Mutating a nanobody against a bacterial ACT domain-containing protein

Target sequence: MVAKQLSIFLENKSGRLTEVTEVLAKEGVNLSALCIAENADFGILRGIVSEPDKAYKALKDNHFAVNVTDVVGISCPNIPGSLSKVLRFLSDEGVFIEYMYSFANGNTANVIIRPNDMENCIRVLTEKKVDLLAASDLYKL

Starting nanobody: EVQLVESGGGLVQTGDSLRLSCAASGSGISIFLMAWFRQAPGKQRELVARVSNDGSTKYADFAKVRFTISRDTAKQTVYLQMSSLRPEDTAVYYCAVFDDWGAYWGQGTQVTVSS

Predicted starting complex, target first:
Amino acid sequence: MVAKQLSIFLENKSGRLTEVTEVLAKEGVNLSALCIAENADFGILRGIVSEPDKAYKALKDNHFAVNVTDVVGISCPNIPGSLSKVLRFLSDEGVFIEYMYSFANGNTANVIIRPNDMENCIRVLTEKKVDLLAASDLYKL
Amino acid sequence: EVQLVESGGGLVQTGDSLRLSCAASGSGISIFLMAWFRQAPGKQRELVARVSNDGSTKYADFAKVRFTISRDTAKQTVYLQMSSLRPEDTAVYYCAVFDDWGAYWGQGTQVTVSS
Repeated sequence: MVAKQLSIFLENKSGRLTEVTEVLAKEGVNLSALCIAENADFGILRGIVSEPDKAYKALKDNHFAVNVTDVVGISCPNIPGSLSKVLRFLSDEGVFIEYMYSFANGNTANVIIRPNDMENCIRVLTEKKVDLLAASDLYKL
Repeated sequence: EVQLVESGGGLVQTGDSLRLSCAASGSGISIFLMAWFRQAPGKQRELVARVSNDGSTKYADFAKVRFTISRDTAKQTVYLQMSSLRPEDTAVYYCAVFDDWGAYWGQGTQVTVSS
């Protein structure tokens, strides 16, 4: 299932991440998952939130540069080899992962994937019977 | 792959104006932000200004009064109008475009402001 991720530009300044979380809290929007890709010049916060459209509007109204990005979530057993098996399925079919991030939930791991080819990614995951998460489940984590 | 072509740099005198431009070309990326950064000798690269795909802008404090960023969405081109230039504005100016992955950088254009 394709889910909406927020991609938020962060200036290389202290407090910008805190401001994002405060904007979301004021609107009653929960962050289910996040990661930050940053370097010496800037950061990109990637986040799954409970109400993507509400969050997008609130962040734009607060002068953040923000985009909505399509991602797919999977669940796999939290055991050695389970993720590598899925990644092998994707690589064998020429699906490139631009980035991914994961978090454990007990005996499972939830993995957020941004592929270069979403349609092909979902096809391979479906054919190999990988546990694809519904977008609504991702928003409620 | 994104290709960025910067132009408009050069040697000018204190008080002069310059207009930098940067055209982005390439396939398959969704640019949500375009920006100018600068790097003076011996200093870290710093954000000058950015413009979002909806036209909203933000400036570094040193740039708020004297510089204007703008974007031509049809041409995927970003501009930096620099006014009242000072010697401390001497730097290599870099164009950057952003998708959710990160930044794609131009090669830089030199701006030198003499006394």

Numbering runs sequentially along each chain, without an antibody scheme. The site is mostly strand surface, with target F9, F42 and A65 offering nonpolar contact and E11, D41, K60 and E98 among the surrounding charges. The nanobody meets it with all three CDRs and some framework. All structures and outcomes here come from prediction rather than measurement, and real binding may differ. Each variant is compared with the baseline, the best design up to that point.

L33N, in CDR1, is probably a much worse binder. The leucine rests against target F9 and A65, whereas asparagine keeps only A65. A polar amide is presumably a poor partner for the phenyl ring.

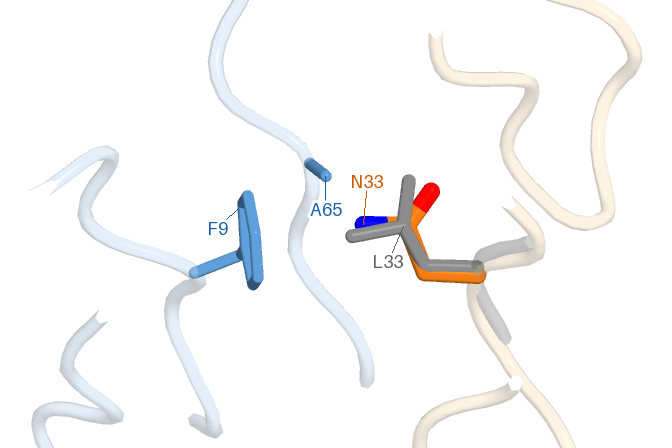
L33N beside target F9 and A65, with the old side chain gray, the new one orange and target residues blue. Throughout, dashed lines are the polar contacts of just the one model drawn; some don't hold up in repeat predictions, and the text doesn't count them.

With G102Y, in CDR3, the predicted association seems to hold. The glycine only grazes target F42 and I44, and the tyrosine finds no lasting partner. Binder D100 gains hydrogen bonds while binder W101 loses one, with no net benefit. We keep the glycine.

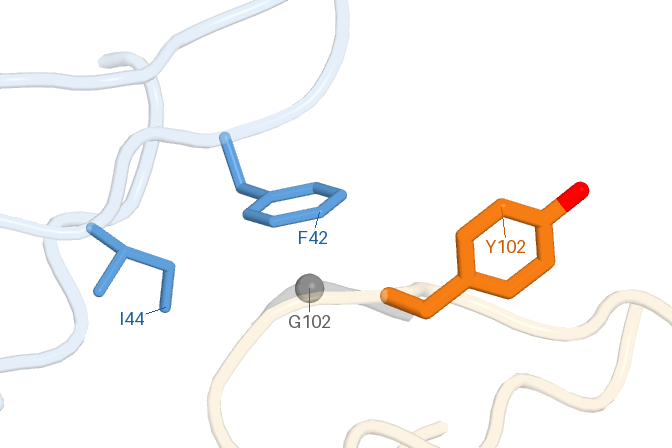
G102Y with target F42 and I44.

W101D, next door, is expected to strengthen the complex. The tryptophan's only clear contribution is a backbone hydrogen bond with target R46. Aspartate instead forms a salt bridge with target R114, although it also lies against the like-charged E98. Binder D100 meanwhile shifts its hydrogen bonding to target N67 and T69 and reaches R114 too. Pairing with that arginine plausibly outweighs the repulsion, and W101D enters the baseline.

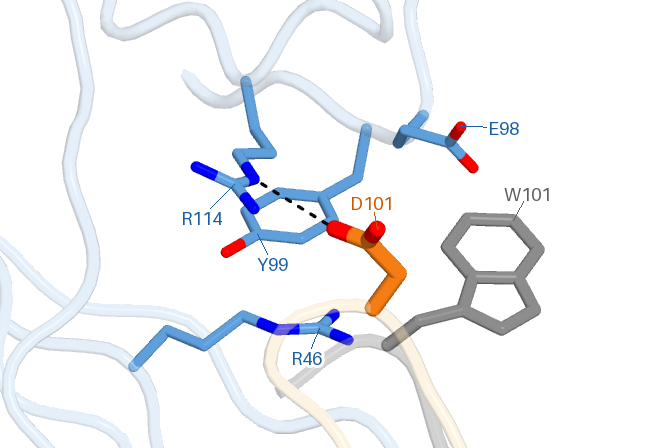
W101D with target R46, E98, Y99 and R114.

If we introduce D100G, predicted binding stays about level. Glycine gives up the hydrogen bonds to target N67 and T69 and the salt bridge to R114. However, binder D101 moves away from target E98 and hydrogen-bonds with R46 and Y99, which may compensate. D100 stays, though it looks dispensable.

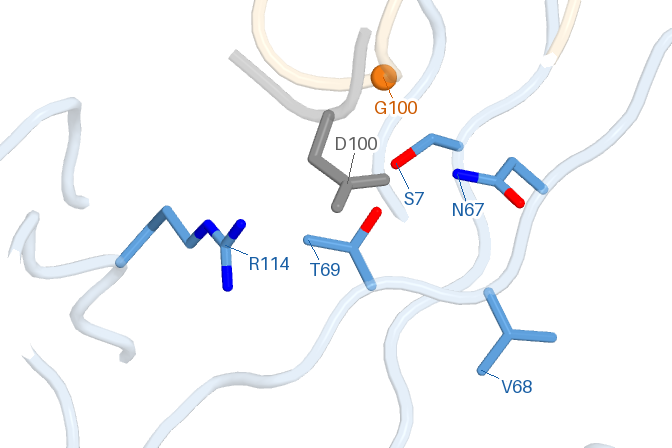
D100G with target S7, N67, V68, T69 and R114.

Should we make F32L in CDR1, predicted recognition deteriorates sharply. The phenylalanine lies on target V66 and N67. Leucine keeps both and also touches F9 and A65, so its own contacts do not explain the drop. Binder D100 loses its bridge to R114, and a flat ring may simply fit this strand surface better than a branched chain.

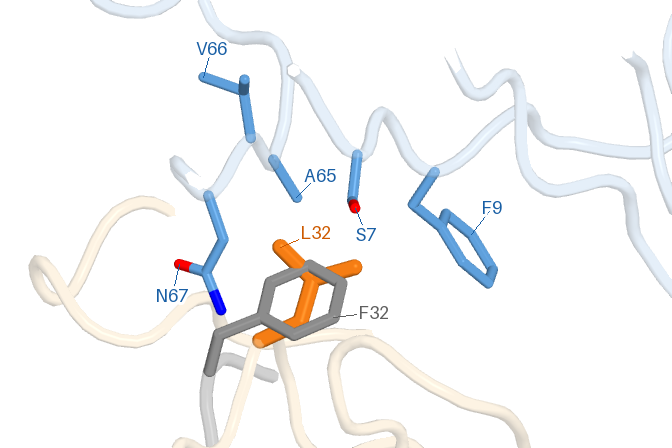
F32L with target S7, F9, A65, V66 and N67.

After D100E, the nanobody shows a loss in predicted affinity. Glutamate still pairs with target R114 and touches T69, but the hydrogen bonds to N67 and T69 disappear. Since glycine does without them too, the likelier problem is accommodating a longer side chain.

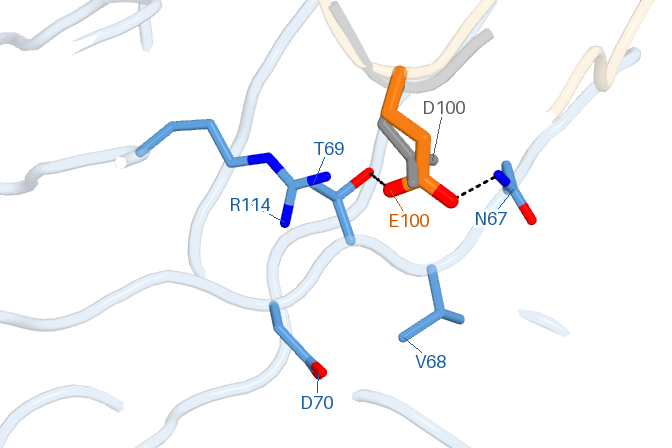
D100E with target N67, V68, T69, D70 and R114.

F32S probably gives a far weaker binder. Serine hydrogen-bonds to target N67 but gives up the ring's packing on V66 and N67, and binder F37 and F98 change partners. A small polar group apparently cannot replace that broad contact.

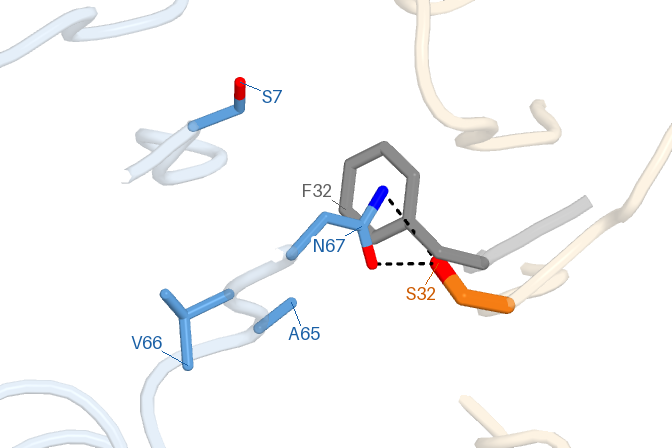
F32S with target S7, A65, V66 and N67.

With D101Y, the modelled association seems to deteriorate. Tyrosine lies against target E98 and recovers the backbone hydrogen bond with R46, but this position's salt bridge to R114 is gone. Both aromatics tried here trail aspartate, which suggests that the charge matters.

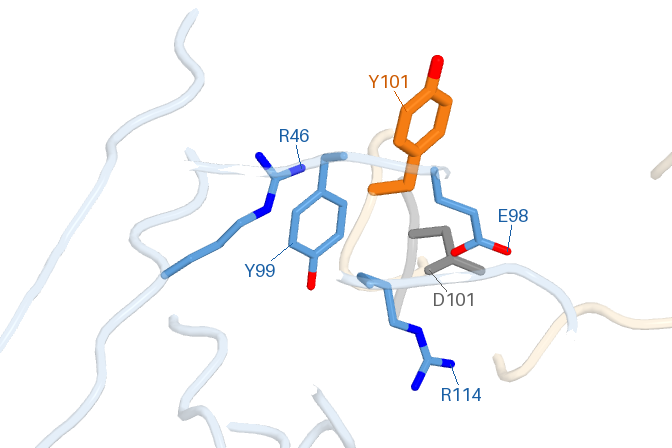
D101Y with target R46, E98, Y99 and R114.

F98A, in CDR3, is expected to leave the complex about as stable as before. The ring's packing on target F9 and F42 vanishes, and alanine only brushes I44. Binder F37 and A96 now contact F42, perhaps making up the difference. The baseline retains F98.

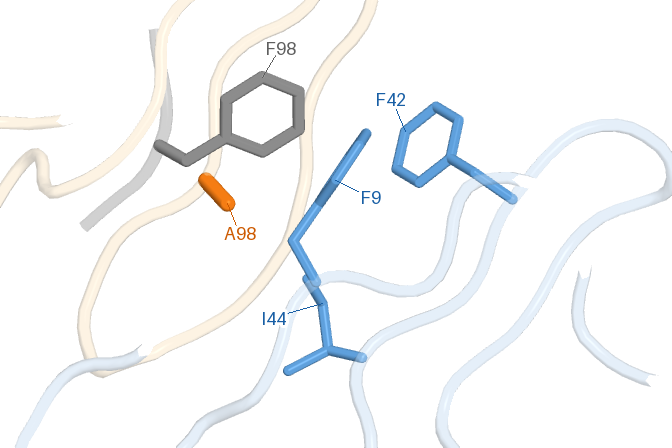
F98A with target F9, F42 and I44.

If we introduce F98Y instead, we see much looser predicted binding. Tyrosine sits on target F9 and F42 just as phenylalanine does, so the contacts offer little explanation. Given that alanine is tolerated, the added hydroxyl may be crowded or buried without a partner.

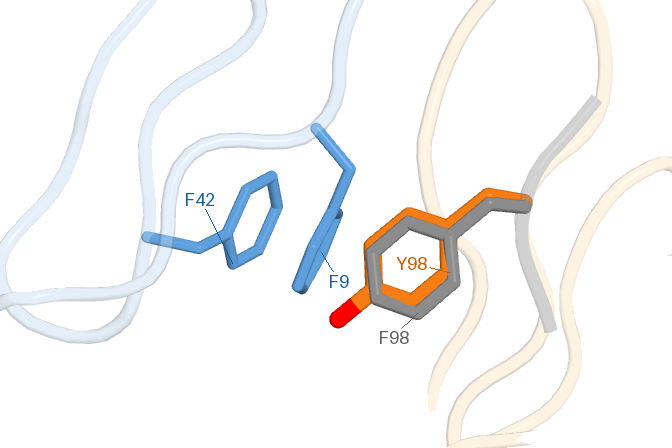
F98Y with target F9 and F42.

Should we make D100Y, predicted recognition falls steeply. The ring leans on target N67, losing aspartate's hydrogen bonds and its bridge to R114, and binder L33 and R50 both come away from target A65. With glycine neutral and glutamate worse, size looks like the constraint.

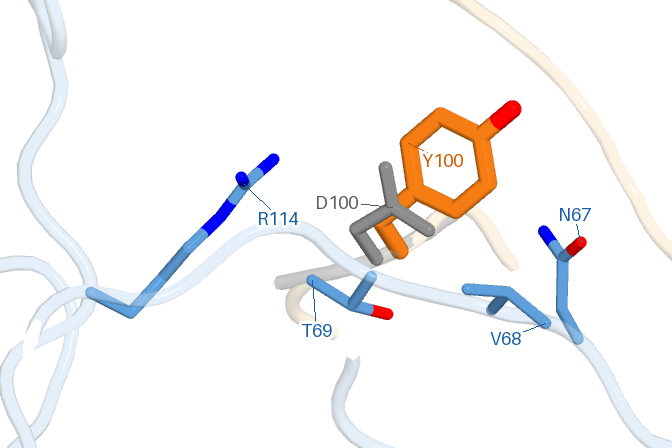
D100Y with target N67, V68, T69 and R114.

After S56Y, in CDR2, the nanobody shows a gain in predicted affinity. Serine has no persistent contact, whereas tyrosine reaches target H63, and binder N53 picks up a hydrogen bond to target K60. The ring likely extends the interface onto a loop that serine cannot reach. S56Y joins W101D in the baseline.

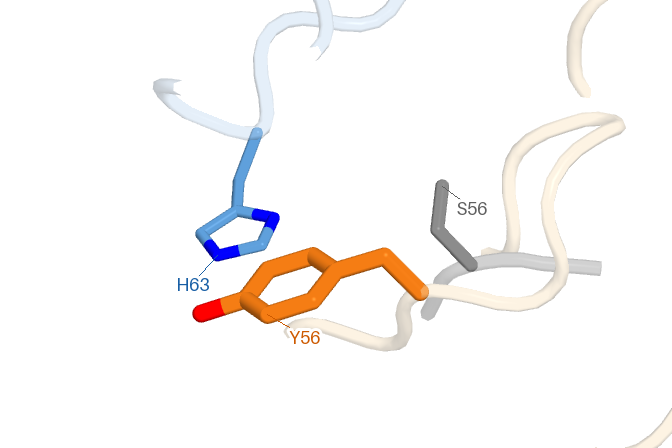
S56Y with target H63.

L33W is probably a far poorer binder. Leucine fits against target F9 and A65, but with tryptophan the nanobody cannot be placed reliably, so there are no new contacts to interpret. The indole may be too large for the space.

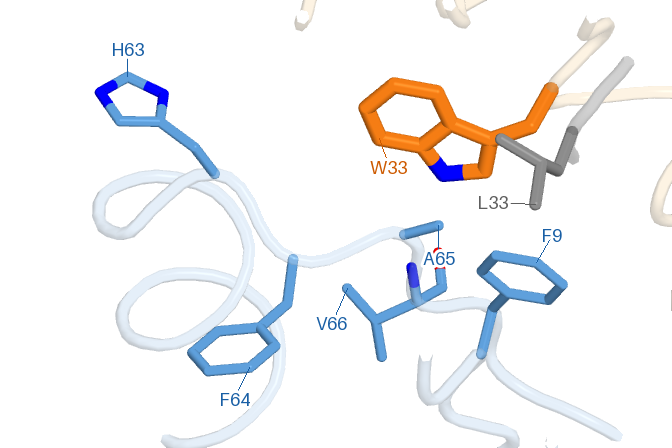
L33W with target F9, H63, F64, A65 and V66.

With F32W, the predicted association seems to improve. Tryptophan keeps the phenylalanine's contacts with target A65, V66 and N67 and extends over S7, F9 and I44, while binder R50 also settles against F9. Taken with leucine and serine, this suggests that the strands reward a broad aromatic face. F32W is carried forward.

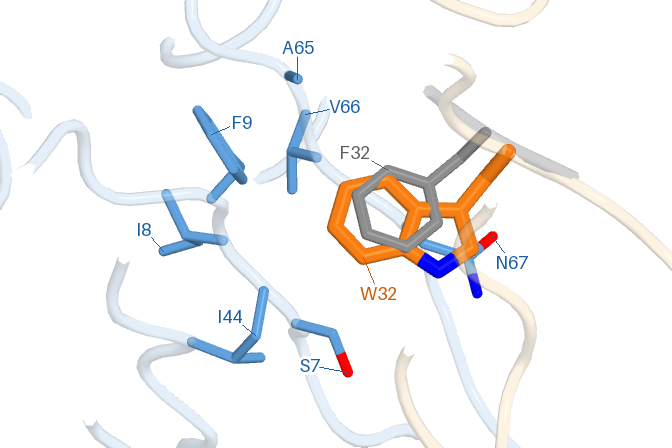
F32W with target S7, I8, F9, I44, A65, V66 and N67.

K58R, in CDR2, is expected to leave the strength of the complex essentially unchanged. Lysine forms a salt bridge with target E11 but sits near the positive K13 and R16. Arginine loses both the bridge and the proximity to K13, changes that may cancel. The lysine stays.

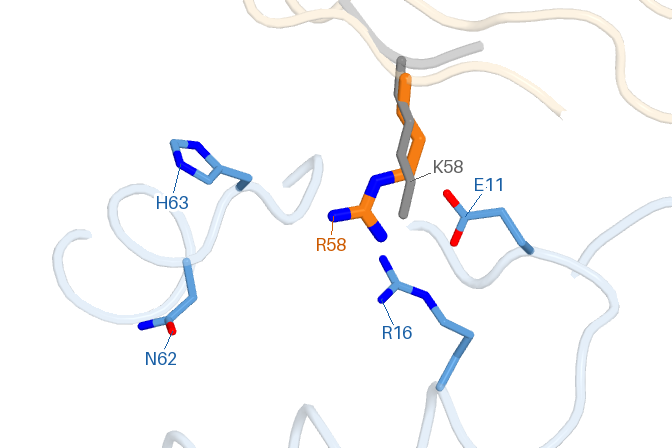
K58R with target E11, R16, N62 and H63.

The best design overall is F32W+S56Y+W101D, predicted to bind far better than the start, with a confidently modelled interface.

Final sequence: EVQLVESGGGLVQTGDSLRLSCAASGSGISIWLMAWFRQAPGKQRELVARVSNDGYTKYADFAKVRFTISRDTAKQTVYLQMSSLRPEDTAVYYCAVFDDDGAYWGQGTQVTVSS

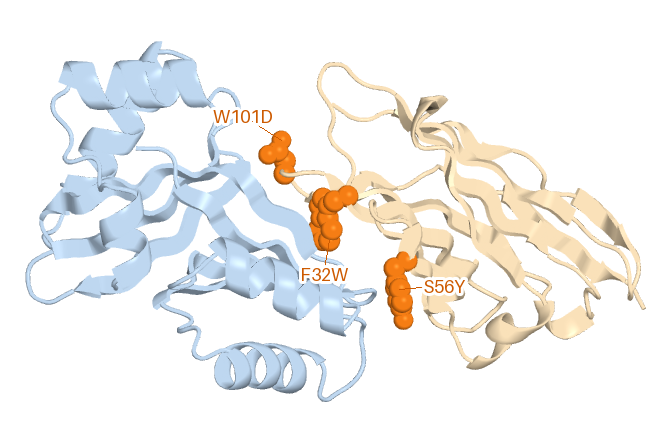
The final complex, with the target pale blue, the nanobody pale orange and the side chains that differ from the start as orange spheres.

For this target, the predictions favor a large aromatic at binder position 32, best of all tryptophan, spread across the surface around target F9, V66 and N67. Beside it they favor leucine at 33, against target F9 and A65. An aspartate at 101 suits target R114, and a tyrosine at 56 adds contact with target H63. Binder position 100 does best kept small, as aspartate or glycine, and 98 accepts phenylalanine or alanine. The binder's R45, R50 and D54 form salt bridges with target D41, E11 and K60, respectively, in both the starting and final models, but their importance is untested.

The predictions argue against leucine or serine at 32, asparagine or tryptophan at 33, tyrosine at 98, longer side chains at 100 and aromatics at 101. Extra bulk appears to help only where there is both room for it and target surface to cover.